Researcher: The target is a putative sterol carrier protein from Brevibacillus: MLQELETLADRINQDPSTIEGWLAVYQFDVSGERGGTYQVRFCDNQVQVMEGNSNQAQCTLQLSDTNFAKLLRKQLNPTAAVMLGKIKIKGDITLALQLQRLLA

The starting minibinder is: NNLTQAERDILLMEAALDGGVEIIYNMVFYDGLPDAEVEKALDALKASLDDIGRNYPQFAEVTARYKGKIEGIQAKFRQ

The two are predicted to dock like this:
């Protein structure tokens, strides 16, 4: 799971115009055997991926390891997943809306 | 640059919900699910929109509008 997140972050950091002005920490609470806790920080036109929960996150997305893999592969529409209960959002939902533009 | 943050948030929510409703429409009418599974999914969707509107009052009006769209899909399905 971490490697796929890091690959996405590296791609964004090569052309950060898509995240201009973003300032947020997202947390992914991923359940299941391949799950974990991951944080993604947007700051200074850069994306940083971290394992764990050491930063204060403004938006937390809770989902299974299977659905997280699908989300990262663009095989799961984020909005439909929230509407069907496959993703639970805690905190600032407007940040989730912003994030879905990268994942949809 | 004349849009407030609140106006931008509503537009983003509308765009997201439009995409999600389209996917749900196709699931309901083109995936061949049993009627009971379709009804359960549509009820869960309406509950999710209610929860968003309750927990995020700035989205109460837009989520109510999209709940109406789901109710229309449900009515068409029952025909």
């Amino acid at each position: 799971m971490l490697q796929e997140l890091e690959t996405l972050a590296d791609r964004i950091n090569q052309d950060p115009s898509t995240i201009e002005g973003w300032l947020a920490v997202y947390q992914f609470d991923v359940s299941g055997e391949r799950g974990g806790t991951y944080q993604v920080r947007f700051c200074d036109n850069q994306v940083q991926v971290m394992e764990g929960n050491s930063n204060q996150a403004q938006c937390t997305l809770q989902l299974s390891d299977t659905n997280f893999a699908k989300l990262l592969r663009k095989q799961l529409n984020p909005t439909a997943a929230v509407m069907l209960g496959k993703i639970k959002i805690k905190g600032d939902i407007t940040l989730a809306l912003q994030l879905q533009r990268l994942l949809a | 640059n004349n849009l407030t943050q609140a106006e931008r948030d509503i537009l983003l929510m509308e765009a997201a919900l439009d995409g999600g409703v389209e996917i749900i429409y196709n699931m309901v009418f083109y995936d061949g699910l049993p009627d009971a599974e379709v009804e359960k999914a549509l009820d869960a969707l309406k509950a999710s929109l209610d929860d968003i509107g309750r927990n995020y009052p700035q989205f109460a009006e837009v989520t109510a509008r999209y709940k109406g769209k789901i109710e229309g899909i449900q009515a068409k399905f029952r025909q």

Modeller: Every structure and outcome here is a computed view of the interface, not a laboratory measurement.

Researcher: In the binder's first helix, M13 rests against target L97, and G20 grazes target N77, T79, A80 and M83. Would M13D with G20V hurt binding?

Modeller: Yes, it's predicted to hurt badly, so the start remains the working design. No reliable pose emerges. Aspartate may put charge against a greasy leucine, or valine may crowd the target, but the effects can't be separated.

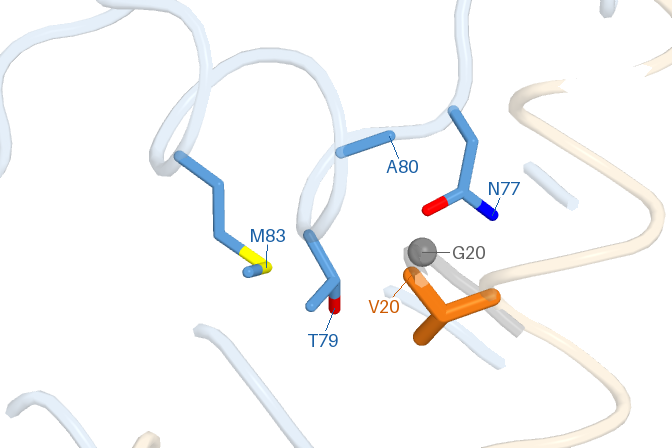
G20V beside target N77, T79, A80 and M83, with the old side chain gray, the new one orange and target residues blue. Throughout, dashed lines are the polar contacts of just the one model drawn; the description keeps to bonds found in a majority of the models.

Researcher: In the second helix, A44 brushes target M83 and I52 meets target I93. Is A44G with I52W likely to be harmful?

Modeller: No, likely neutral, and neither is kept. Tryptophan reaches target V82 as well as I93, while binder L12 gains target R101 and binder F59 gains target L97. However, binder G44 and S48 lose touch with target M83, so gains and losses may cancel.

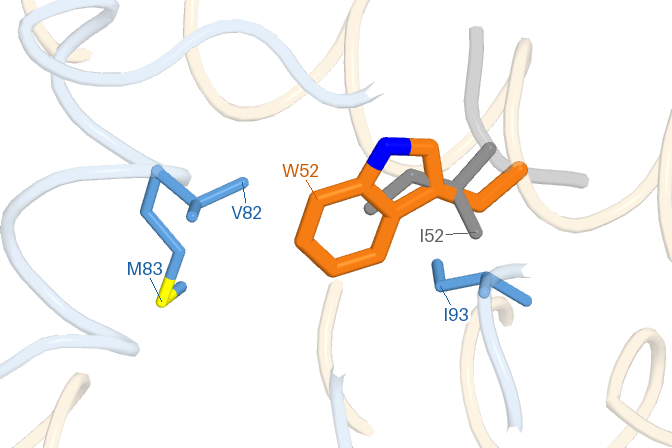
I52W with target V82, M83 and I93.

Researcher: First-helix I23 lies against target N77 and A80. What affinity change is expected from I23A together with A44S, beside target M83?

Modeller: A predicted increase, and this becomes the working design. A23 retains target N77, and S44 skims target M83 and L84. Binder A16 gains a backbone hydrogen bond to target T79 and contact with Q100; binder L12 reaches target R101, while binder L17 leaves target M83. The smaller residue at 23 may let the helix settle differently, though either mutation could be responsible.

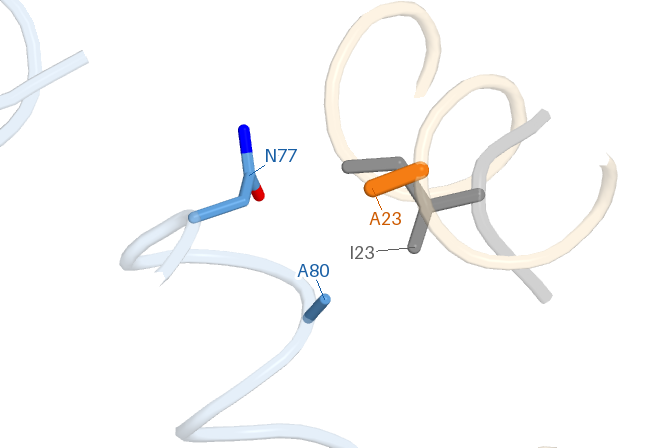
I23A with target N77 and A80.

Researcher: Binder G20 now lightly touches target N77, T79 and A80. Would G20A hurt how the binder sticks?

Modeller: No, it's predicted to help greatly, and it is carried forward. Alanine nestles against target T79 and A80. Binder L17 regains target M83, and binder S44 hydrogen-bonds to that residue's backbone. The hydrogen bonds from binder A16 and S48 drop out, as does binder I24's contact with target L84. The methyl probably fills a small hollow, and alanine also favors a helix more than glycine does.

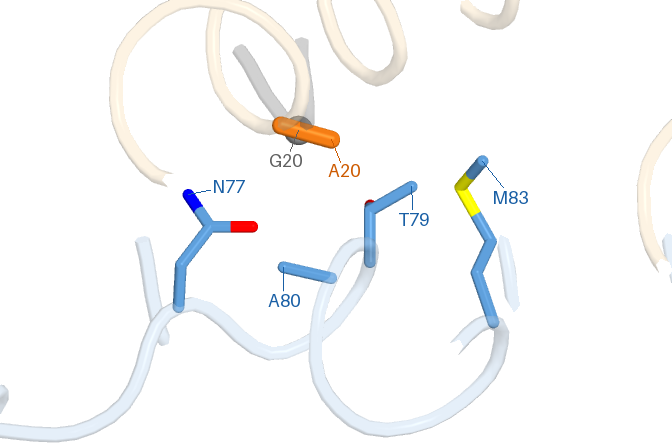
G20A with target N77, T79, A80 and M83.

Researcher: With that alanine against target T79 and A80, is A20Q likely to harm binding?

Modeller: Yes, severe harm is predicted, so alanine stays. The variant has no dependable placement on the target. A long polar side chain probably cannot fit where a methyl does.

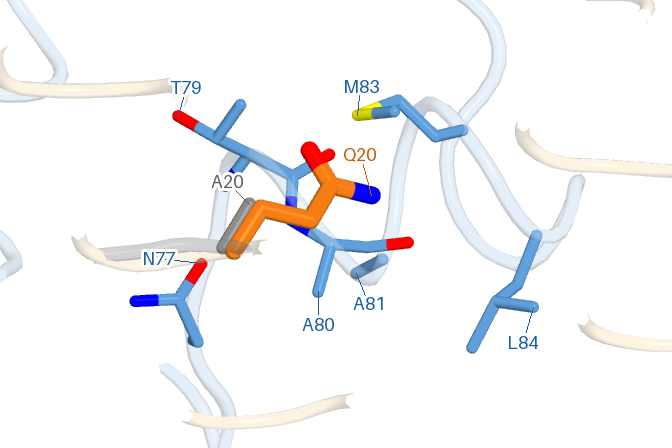
A20Q overlaid on the earlier design's pose, with target N77, T79, A80, A81, M83 and L84.

Researcher: First-helix L12 contacts target R101, and second-helix L49 contacts target M83. How is affinity expected to change with L12F and L49I?

Modeller: A large decrease is predicted, and both leucines stay. Without a trustworthy pose, contacts can't explain it. The ring may be too bulky, or isoleucine's branching near the backbone may disturb packing.

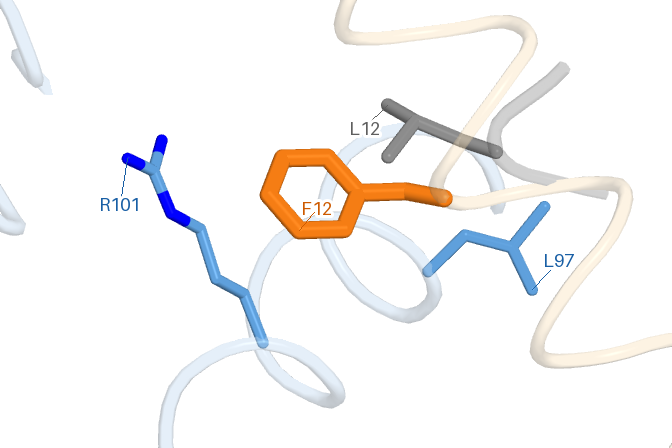
L12F with target L97 and R101.

Researcher: Second-helix L45 leans on target M83 and L84. Would L45A weaken binding?

Modeller: No, it's actually predicted to help, and it joins the working design. A45 gives up target L84 but still touches M83, now with a backbone-to-backbone hydrogen bond. Binder I24 and I70 also reach that methionine, while binder L17 loses it. Trimming the leucine seems to let target M83 sit deeper among the helices.

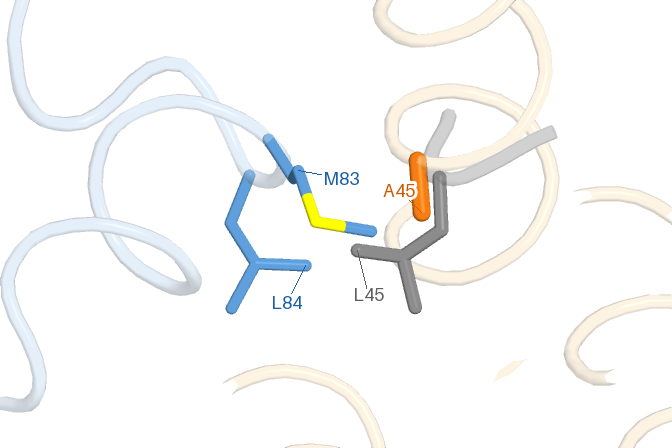
L45A with target M83 and L84.

Researcher: On the same helix, A41 just reaches target L84, and S44 hydrogen-bonds to the backbone of target M83. Is A41L with S44T likely to do harm?

Modeller: No, it's predicted to be neutral, and the pair is left out. Both new side chains contact target L84, but the serine's hydrogen bond goes, along with binder A45's packing against target M83 and binder I52's against target I93. It looks like an even trade.

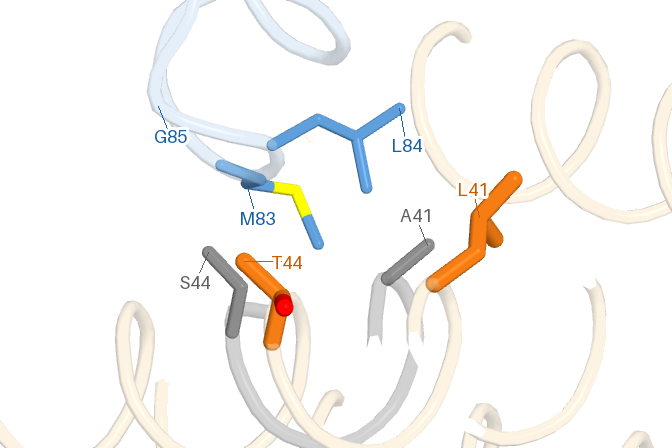
S44T and A41L with target M83, L84 and G85.

Researcher: Binder A45 both touches and hydrogen-bonds to target M83. What is the expected affinity change for A45R?

Modeller: A steep predicted drop, so A45 is retained. No convincing complex forms in the prediction. Arginine is long and charged, and probably blocks the close backbone approach that alanine allows.

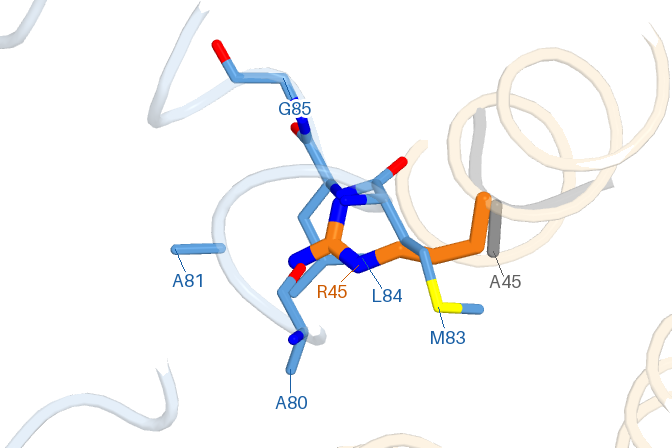
A45R overlaid on the earlier design's pose, with target A80, A81, M83, L84 and G85.

Researcher: First-helix D9 has only glancing contact with target T94 and L97, and binder S44 still bonds to target M83. Would D9N with S44T hurt binding?

Modeller: No, no real effect is expected, and neither is adopted. N9 settles against target T94, while T44 again exchanges the hydrogen bond for contact with target L84, perhaps of similar worth.

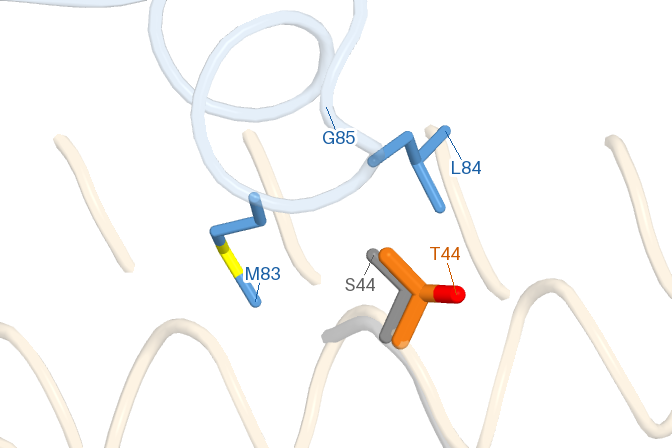
S44T with target M83, L84 and G85.

Researcher: Binder L49 sits against target M83. Is L49W likely to be harmful?

Modeller: Yes, it's predicted to be very harmful, and leucine stays. Tryptophan still touches target M83, but binder S44 loses its hydrogen bond there. The threonine variants lose that bond without an overall penalty, so the likelier cause is the large ring straining the packing around the methionine.

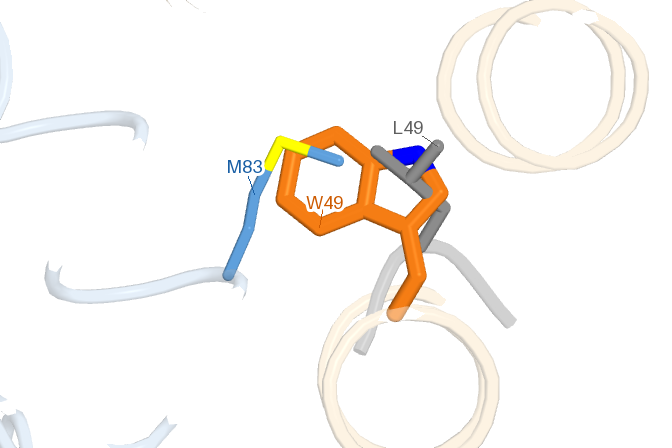
L49W with target M83.

Researcher: Y56, in a binder loop, touches target I93 and hydrogen-bonds to the backbone of target G91. What change in affinity is expected for Y56W?

Modeller: None to speak of in the prediction, so tyrosine remains. Tryptophan keeps the I93 contact without the hydrogen bond, suggesting that an aromatic ring does most of the job.

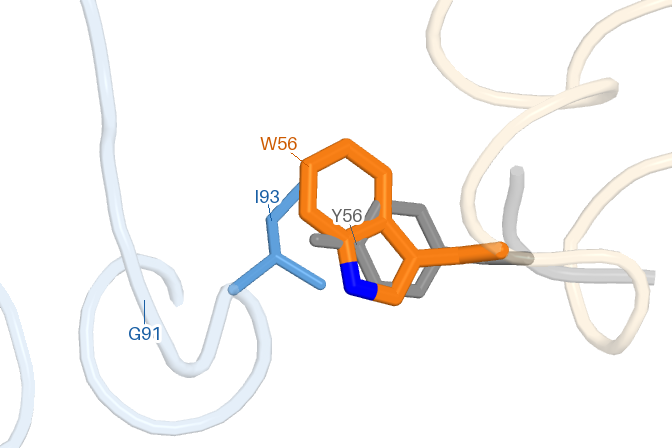
Y56W with target G91 and I93.

Researcher: Binder A23 contacts target N77. Would A23T loosen the binder's hold?

Modeller: No, the modelled binding is much the same, and alanine stays. Threonine touches target N77 and A80, as the original isoleucine does, so reaching A80 from here appears to add little.

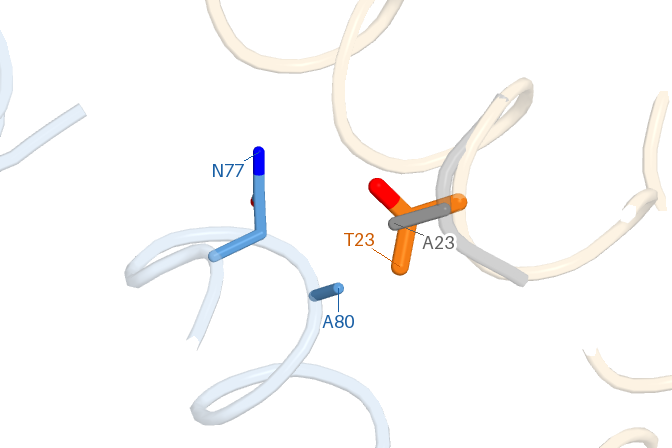
A23T with target N77 and A80.

Researcher: Second-helix K40 makes no consistent contact with the target. Is K40E likely to harm binding?

Modeller: No, it's expected to be neutral, and it isn't kept. Glutamate doesn't engage the target either, which is probably why reversing the charge matters so little.

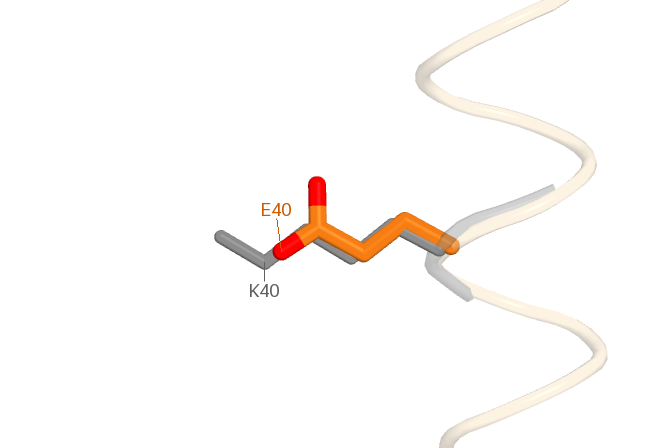
K40E, with no target residue near enough to draw.

Researcher: Binder A20 sits against target T79 and A80, and third-helix F59 against target T94 and L97. What is the expected affinity change for A20Y with F59Y?

Modeller: A large predicted decrease, leaving the working design unchanged. The pose is too uncertain to read. Crowding at position 20 would agree with the glutamine variant, although the added hydroxyl at 59 could contribute.

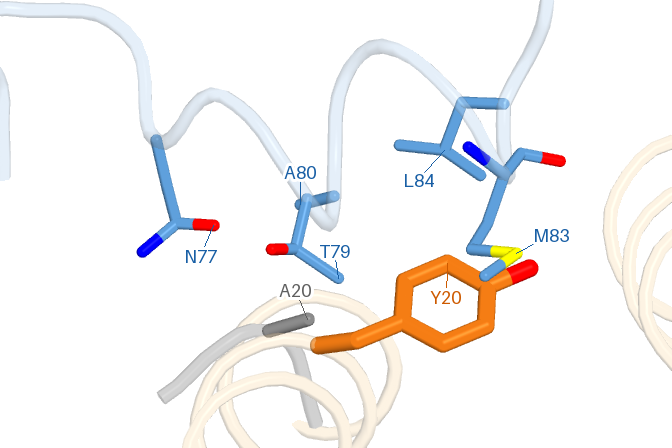
A20Y with target N77, T79, A80, M83 and L84.

Researcher: Third-helix I70 contacts target M83. Would I70V hurt binding?

Modeller: No, little effect is predicted, and isoleucine is retained. The shorter valine scarcely reaches the methionine, so this contact seems to be a minor one.

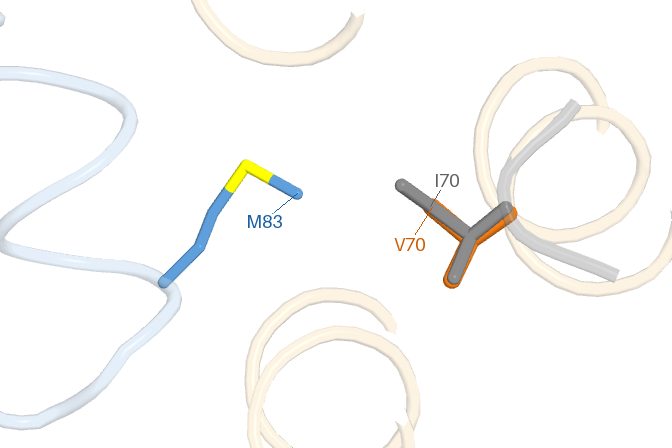
I70V with target M83.

Researcher: Which design ranks best overall?

Modeller: The one carrying G20A, I23A, A44S and L45A. It ranks far above the start, with a confidently predicted interface: NNLTQAERDILLMEAALDGAVEAIYNMVFYDGLPDAEVEKALDSAKASLDDIGRNYPQFAEVTARYKGKIEGIQAKFRQ

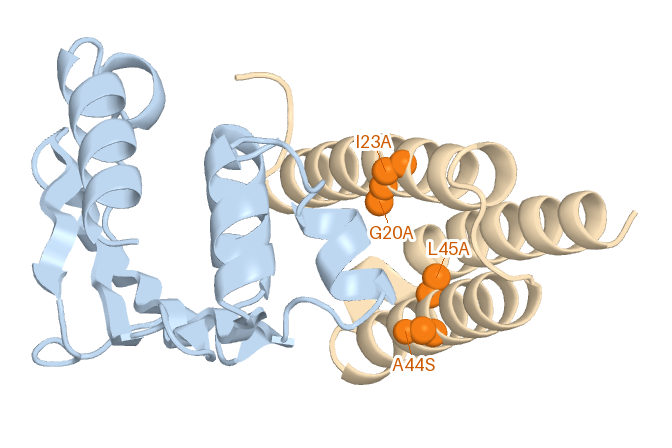
The whole final complex, with the target pale blue, the binder pale orange and side chains that differ from the start as orange spheres.

Researcher: What does this target want from a binder?

Modeller: The predictions favor a close, largely nonpolar fit around target M83. Binder I24, A45, S48, L49 and I70 surround it, while S44, S48 and the backbone of A45 hydrogen-bond to its backbone. The clearest preferences are for alanine at binder position 45 and at position 20, facing target T79 and A80. Leucine suits 49, and a small residue suffices at 23.

A second patch, target I93, T94 and L97, is covered by the binder's nonpolar or aromatic L12, M13, I52, Y56 and F59, with binder A16 nearby against target T79 and Q100. Tryptophan appears tolerated at binder 52 and 56, without evident gain.

The predictions disfavor long side chains at binder 20 and 45, and tryptophan at 49. M13D, L12F, L49I and F59Y deserve caution, though each appears only alongside another mutation. Added contacts alone often leave predicted binding unchanged; what seems to count is matching side-chain size to the room the target leaves.